The binder covers a patch of a protein-tyrosine-phosphatase made up of its N-terminal segment, exposed strand residues, and neighbouring loops and helix.

Target sequence: MTFQAPYKVLCVCLGNICRSPTAEVVLQHACQQRGLNVWVDSAGTSNYHPNKAPDIRSQQHAKQRGYDISSLRARQIQLADFANFDLILAMDLDNLKDLQKLQQQAQQQYAHHLKADVALMSAHDPAYCGQAVPDPYYGAAQDFERVLDQCESSSAAWAAVLAQDLQSNAVK

Starting minibinder, 81 residues: SRREFVRALRFLRRLLRRSGGNPEFRDELAEAVKEVFRALGFDVELTDEELDFAIRWFRKAFARGASDDEIERQLRLFVKN

Folding the sequences together gives this model.
């Protein structure tokens, strides 16, 4: 028997307190529902909230749908994450631009070990393809519900893509 | 056995709290992680990168209050043939 490390996904937004912690738990759940060996984590492009719990409104809205994000703690993405993760998912287009710049820096330091693909959270979602998950921080309750709607939809799409990819690799 | 698995998880949880990220505990953490898998019937060898992942995974699982059954189900995915 050999250790089989999971496929690793990192969800990234600006602060790592509203969107990416929600995406982490929703995507992890979608992958678990399919029995996939996938591990999901989250980070922020900024260092605004080091080691802070998610925004209480994000926690409350997620809990109403059966997701618990309360134990998660915010962190800034590091260049090493591009070597350690297989997929990095941007919540919006500004996050995507920041990740692409960081990926270029990581390529210089980790060229032989760099493995992460960078994509938008909605990239494979027929309902939201190309759309950002809007930042709810200055919004109302409906903005937090919108985050959950988009995370659930796009997570189901990613889990389907990953199920096909991981099953093809496992059939050998 | 089930009792050995629960005991190994409890030991690892205590060790993770005590270690606080201190690298002096790395060998003890490696053995504690291996003992969890051994209690499930698996002898695993972990690279340094795999051990780093396992430590982070267990810290998050314990922080969210994951049940022993949830932990077992996920760990079995890490040792497929």
């Amino acid at each position: 028997m050999t250790f089989q490390a999971p496929y690793k996904v990192l969800c990234v937004c600006l602060g790592n307190i509203c969107r990416s912690p929600t995406a982490e738990v929703v995507l992890q759940h979608a992958c678990q529902q399919r029995g996939l060996n996938v591990w999901v984590d989250s980070a922020g492009t900024s260092n605004y909230h080091p080691n802070k719990a998610p925004d209480i409104r994000s926690q409350q809205h997620a809990k109403q749908r059966g997701y618990d994000i309360s134990s998660l703690r915010a962190r800034q993405i590091q260049l090493a994450d591009f070597a350690n993760f297989d997929l990095i998912l941007a919540m919006d287009l500004d996050n995507l631009k920041d990740l692409q710049k960081l990926q270029q820096q990581a390529q210089q330091q980790y060229a032989h070990h760099l493995k992460a693909d960078v994509a938008l959270m909605s990239a494979h979602d027929p309902a939201y393809c190309g759309q950002a998950v809007p930042d709810p921080y200055y919004g109302a309750a409906q903005d937090f519900e919108r985050v959950l709607d988009q995370c659930e939809s796009s997570s189901a799409a990613w889990a389907a893509v990953l199920a096909q990819d991981l099953q093809s690799n496992a059939v050998k | 056995s089930r009792r050995e698995f629960v005991r190994a998880l409890r030991f690892l949880r205590r060790l993770l709290r005590r270690s606080g990220g201190n690298p002096e505990f790395r060998d003890e953490l490696a053995e504690a992680v291996k003992e969890v898998f051994r209690a499930l019937g698996f002898d695993v060898e972990l690279t340094d990168e795999e051990l780093d992942f396992a430590i982070r995974w267990f810290r998050k699982a314990f922080a969210r209050g994951a049940s022993d059954d949830e932990i077992e189900r996920q760990l079995r995915l890490f040792v497929k043939n």

All structures and binding outcomes here are computed, not measured.

At the start, several binder side chains surround target Phe3. Binder helix 3 lies across target Trp39 and reaches the acidic Glu24 and Asp41, while the end of helix 4 meets target Gln4, Pro6 and Asn37. Each trial mutates the best design so far, called the template.

## Trial 1

Would the binder bind better or worse after R18K/D48E/R56A?

Prediction: Worse, apparently.

Binder positions 18 and 48 make no lasting contact before or after. Arg56, on helix 3, rests against target Trp39 and forms a salt bridge with Asp41, and alanine does neither. That loss probably outweighs both relief from the nearby positive charge of target Arg75 and a new hydrogen bond from binder Lys60.

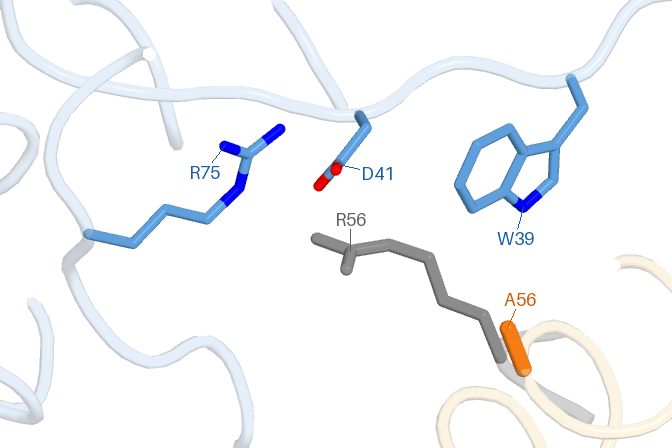
R56A beside target Trp39, Asp41 and Arg75, with the old side chain gray, the new one orange and target residues blue. Here and below, any dashes link polar atoms that lie close in one sampled model; the description keeps to bonds found in a majority of the models.

## Trial 2

How does L46F/F53V/F78T/K80S alter the way the binder recognises the target?

Prediction: Recognition worsens.

Binder Phe53 spans target Phe3, Pro6, Lys8 and Trp39, whereas valine reaches only Trp39. Binder Thr78 keeps its backbone bond to target Gln4 but trades Pro6 and Asn37 for Trp39. Shrinking these aromatic side chains may cost more than binder Ser80 gains by hydrogen bonding to target Thr2.

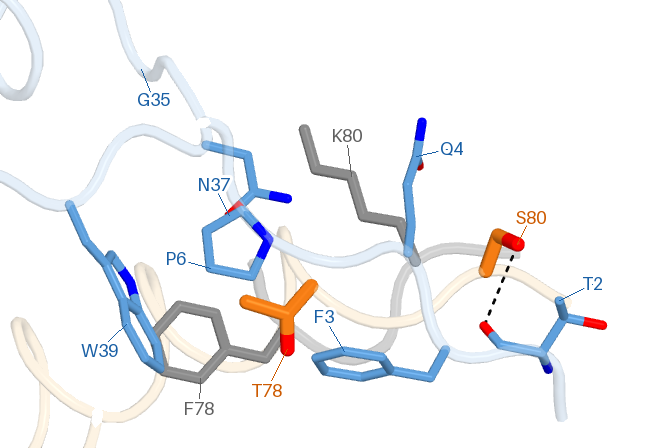
F78T/K80S with target Thr2, Phe3, Gln4, Pro6, Asn37 and Trp39.

## Trial 3

Which binds more strongly, F37M/L46M/R56Y/K60T or the template?

Prediction: The template does.

Binder Tyr56 replaces a salt bridge to target Asp41 with a hydrogen bond, and Thr60 gives up the bridges to target Glu24 and Asp41. Binder Arg64 now pairs with Glu24, but reduced charge pairing remains a plausible cause. Binder Met37 also only grazes target Phe3.

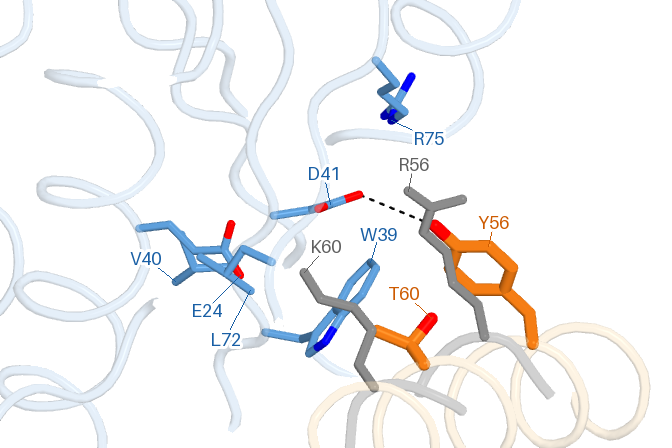
R56Y/K60T with target Glu24, Trp39, Asp41 and Arg75.

## Trial 4

How should F53P/K60Q/F78I/K80A rank against the template?

Prediction: Far below it.

The variant cannot be placed reliably on the target, so its contacts are unknown. Proline probably disrupts binder helix 3, and the set also removes two interface rings and the charge of binder Lys60.

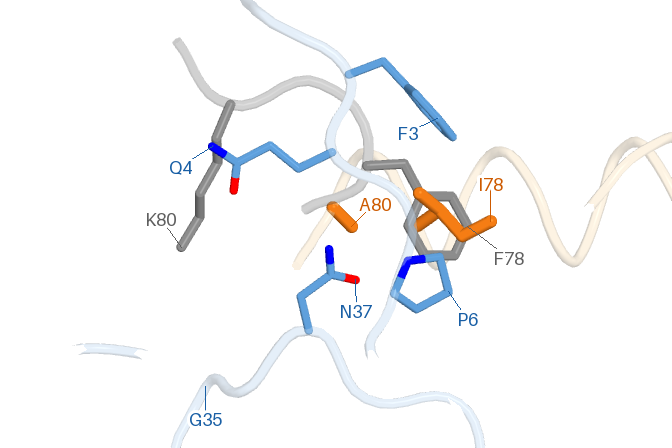
F78I/K80A with target Phe3, Gln4, Pro6 and Asn37.

## Trial 5

Suppose you need a binder at least as good as the template. Does K60I clear that bar?

Prediction: No, it falls far short.

This mutation isolates binder Lys60, whose long, positive side chain bridges target Glu24 and Asp41. Isoleucine offers these acids no partner, and no dependable binding arrangement emerges. The lysine appears to anchor helix 3.

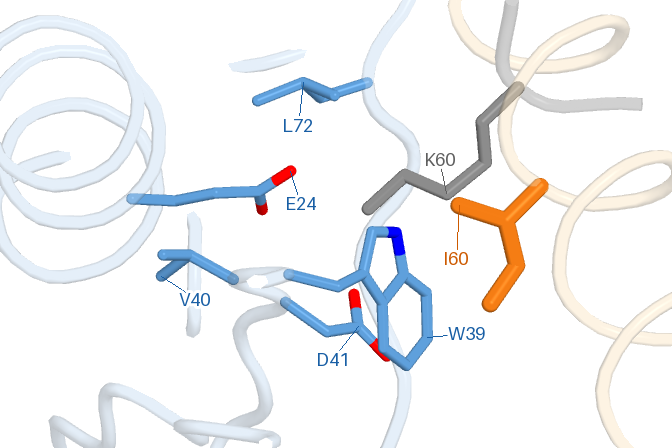
K60I with target Glu24, Trp39, Val40 and Asp41.

## Trial 6

What does F42L/E50K/A63L do to affinity?

Prediction: It reduces it sharply.

In the template, binder Phe42 touches target Met1, Glu50 lies against target Phe3, and Ala63 brushes target Ser71. The variant's placement is too uncertain to interpret. Charge reversal at 50 or added bulk at 63 could be responsible.

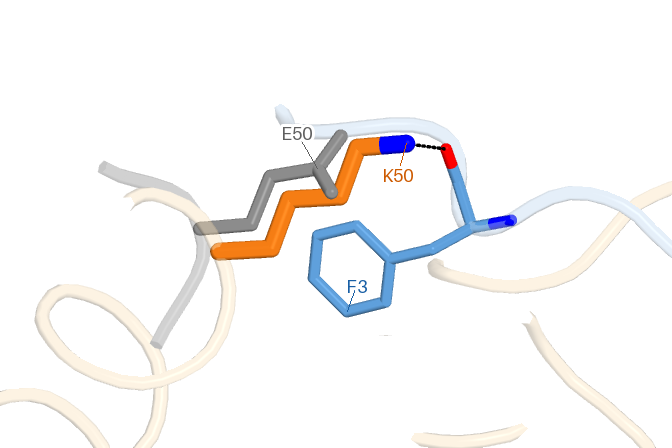
E50K beside target Phe3.

## Trial 7

Would binding be better or worse after F53L/A63D/Q74F/N81D?

Prediction: Much worse.

No trustworthy complex results. Leucine may cover less of the target than the broad ring of binder Phe53. However, the other mutations add negative charges near target Ser71 and Met1 and bulk near Asn37, so the blame cannot be assigned.

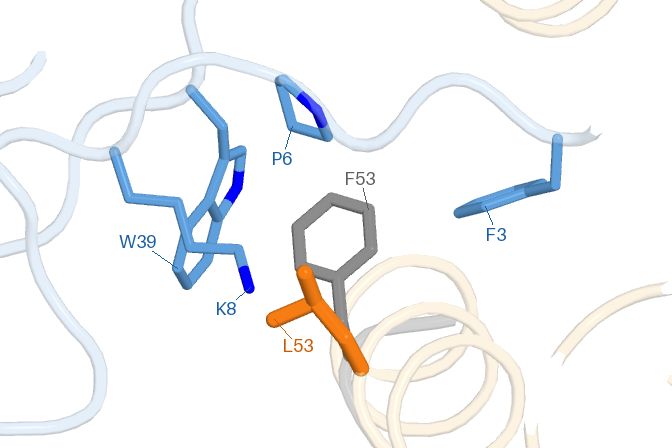
F53L, laid onto the template's pose, with target Phe3, Pro6, Lys8 and Trp39.

## Trial 8

How does E70V alter recognition of the target?

Prediction: Recognition worsens greatly.

Neither side chain at this helix 4 position holds a contact with the target. Elsewhere, binder Arg64 gains a salt bridge to target Glu24, and binder Asn81 leaves target Met1. These contacts do not explain so large a drop.

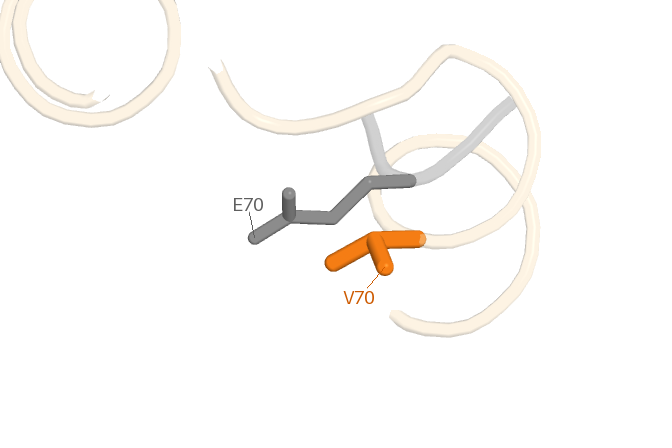
E70V, with no target residue close enough to be drawn.

## Trial 9

Rank L46M/E50I/F53W/R64E against the template: which binds more strongly?

Prediction: The template binds more strongly.

Binder Trp53 keeps the contacts of phenylalanine, and Ile50 still meets target Phe3. But binder Met46 loses Phe3, and binder Leu77 lets go of target Asn37. New salt bridges from binder Glu49 to target Lys8 and Lys115 apparently do not compensate.

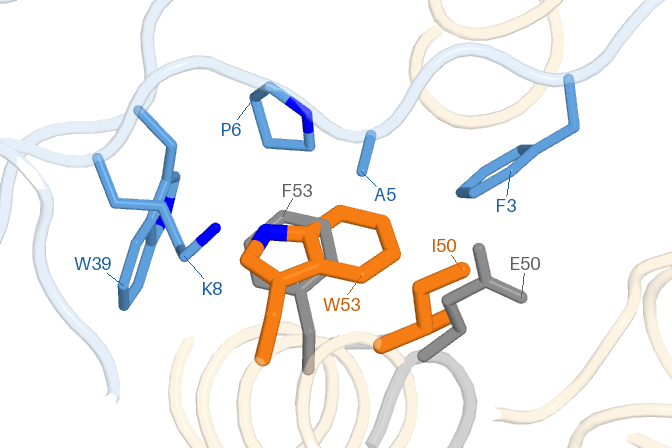
E50I/F53W with target Phe3, Pro6, Lys8 and Trp39.

## Trial 10

Where does F42L/L46F/R64Q/A66Q rank relative to the template?

Prediction: Above it, so this variant becomes the template.

In the binder loop before helix 3, Leu42 retains target Met1 and Phe46 retains target Phe3. Binder Asp43 and Glu45 gain backbone hydrogen bonds with Met1, and binder Val44 meets Phe3 as Phe37 withdraws. Binder Gln64 only skims the target and Gln66 stays clear, so a better fitting loop is the likely explanation, though no mutation is isolated. F42L and L46F each appear in an earlier losing set, which shows that a set's outcome cannot judge every member.

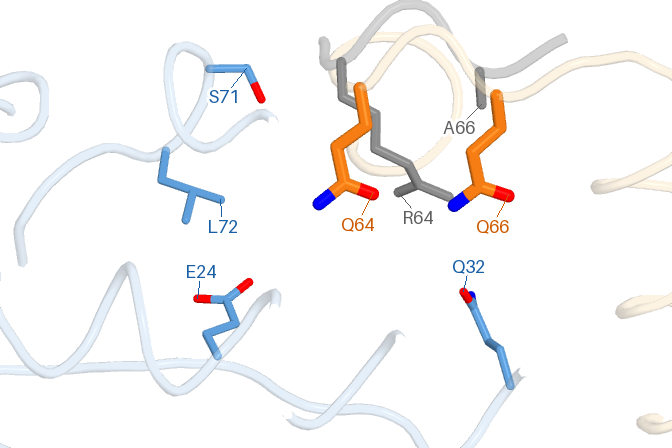
R64Q/A66Q with target Glu24, Gln32, Ser71 and Leu72.

## Trial 11

Is E50Q at least as good as the template?

Prediction: No, it falls short.

Glutamate and glutamine at this helix 3 position both lie against target Phe3, so the contacts leave the loss unexplained. Their similar size suggests that the negative charge matters, which would also fit the losing sets containing E50K and E50I.

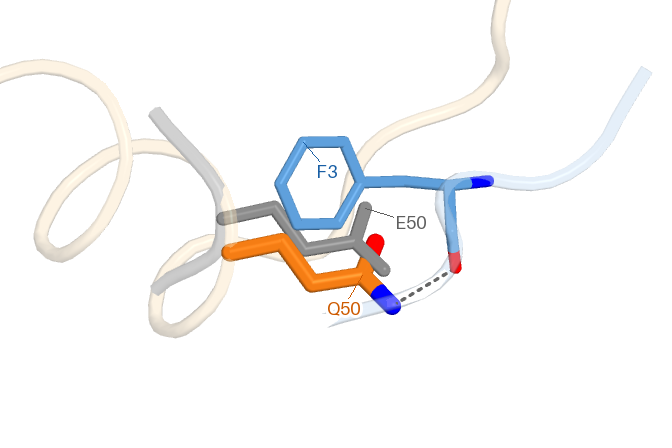
E50Q beside target Phe3.

## Trial 12

A basic question: what does D43N/W57F/F78M do to affinity?

Prediction: It raises it, and these mutations carry forward.

Binder Phe57 still meets target Trp39. Binder Met78 gives up target Asn37 but keeps Phe3, Pro6 and the backbone bond to Gln4. Binder Asn43 loses its bond to target Met1, while binder Phe37 regains target Phe3 and Lys80 bonds to target Thr2. Smaller hydrophobic side chains may settle more comfortably here, but the mixed contacts single out no cause.

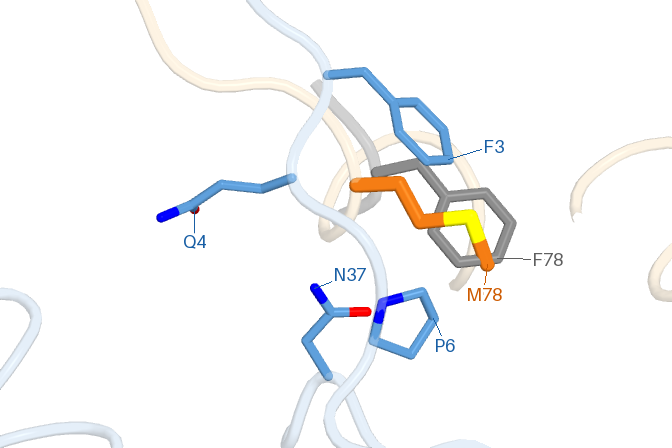
F78M with target Phe3, Gln4, Pro6 and Asn37.

## Trial 13

Would the binder bind better or worse after A54L?

Prediction: Better, and the template takes this mutation.

Binder Ala54, on helix 3, makes no lasting contact, but leucine reaches target Phe3. Binder Phe37 and Phe53 lose touch with that ring, so the gain probably reflects a better hydrophobic fit around it.

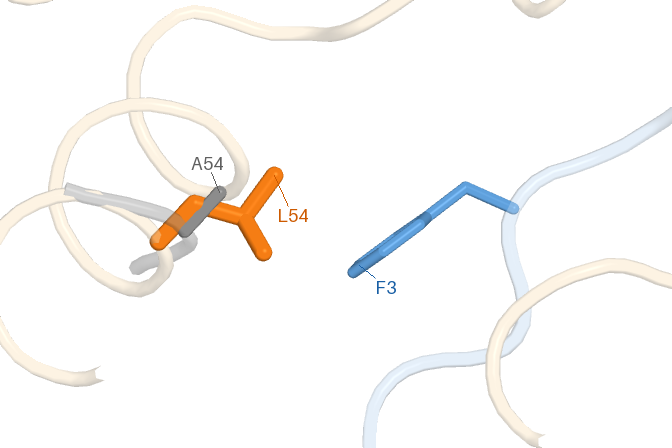
A54L beside target Phe3.

## Trial 14

How does E45L/L77T/M78Y change recognition?

Prediction: Recognition worsens.

Binder Tyr78 preserves the contacts of methionine, and position 45 has little contact to lose. Binder Leu77, on helix 4, nestles against target Asn37 and hydrogen bonds to it through the backbone. Threonine loses both interactions, which is the likeliest cause.

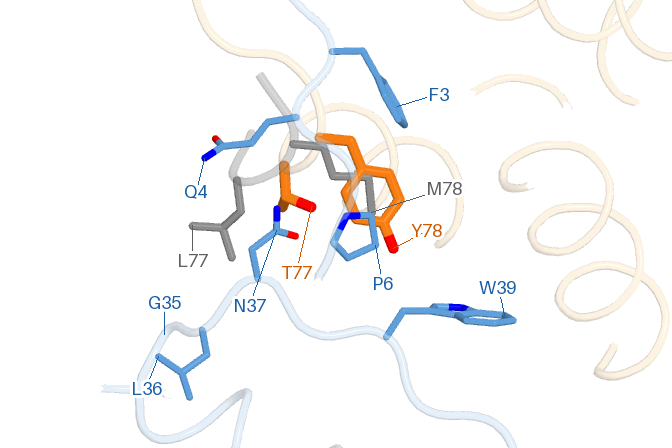
L77T/M78Y with target Phe3, Gln4, Pro6 and Asn37.

## Trial 15

Which binds more strongly, L42I/E45N/F53I/L77I or the template?

Prediction: The template, by a wide margin.

Binder Ile53 loses target Lys8 and Trp39 and scarcely reaches Pro6. Binder Ile77 still touches target Asn37 but lacks the hydrogen bond, and binder Lys60 loses its bridge to target Asp41. Isoleucine branches close to the backbone and may fit these helical sites poorly.

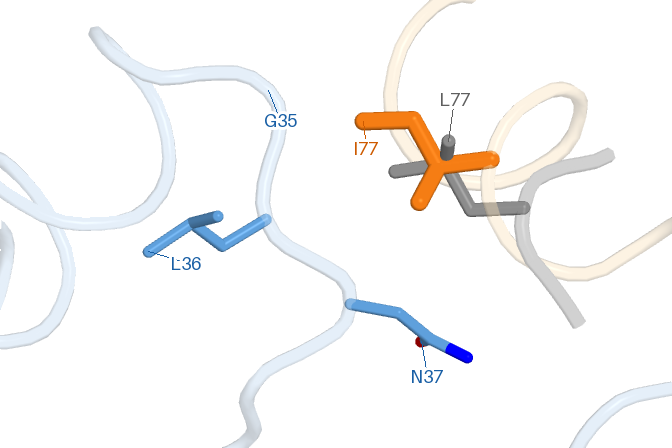
L77I with target Gly35, Leu36 and Asn37.

## What this target wants

The best design comes from trial 13 and carries F42L/D43N/L46F/A54L/W57F/R64Q/A66Q/F78M. It is predicted to bind far better than the start.

Final sequence: SRREFVRALRFLRRLLRRSGGNPEFRDELAEAVKEVFRALGLNVEFTDEELDFLIRFFRKAFAQGQSDDEIERQLRLMVKN

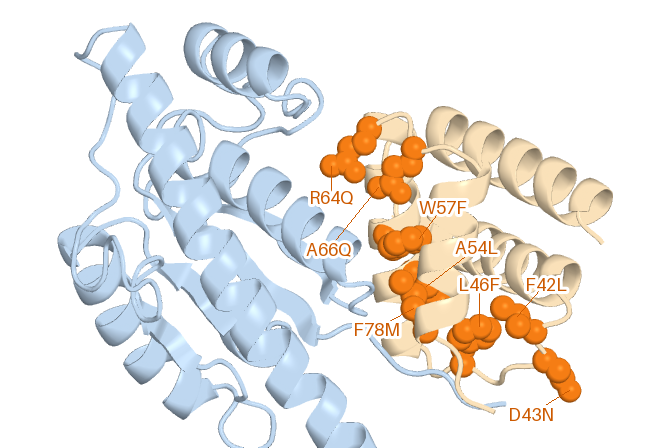
The final complex, with the target pale blue, the binder pale orange and side chains that differ from the start as orange spheres.

The predictions favor a hydrophobic cradle for target Phe3, built from binder Val44, Phe46, Leu54 and Met78, with Leu42 against target Met1. Backbone hydrogen bonds from binder positions 78 and 80 hold target Gln4 and Thr2, and binder Leu77 secures target Asn37.

Along binder helix 3, they favor aromatic rings at 53 and 57 against target Trp39, with position 53 also covering target Pro6 and Lys8. Positive side chains suit the acidic patch alongside: binder Lys60 for target Glu24 and Asp41, and probably binder Arg56 for Asp41.

The predictions argue against removing those charges, shrinking binder Phe53 or replacing Leu77 with threonine or isoleucine, although only Lys60 among these is tested alone. They also favor keeping binder Glu50 and Glu70, whose value the contacts alone would not reveal.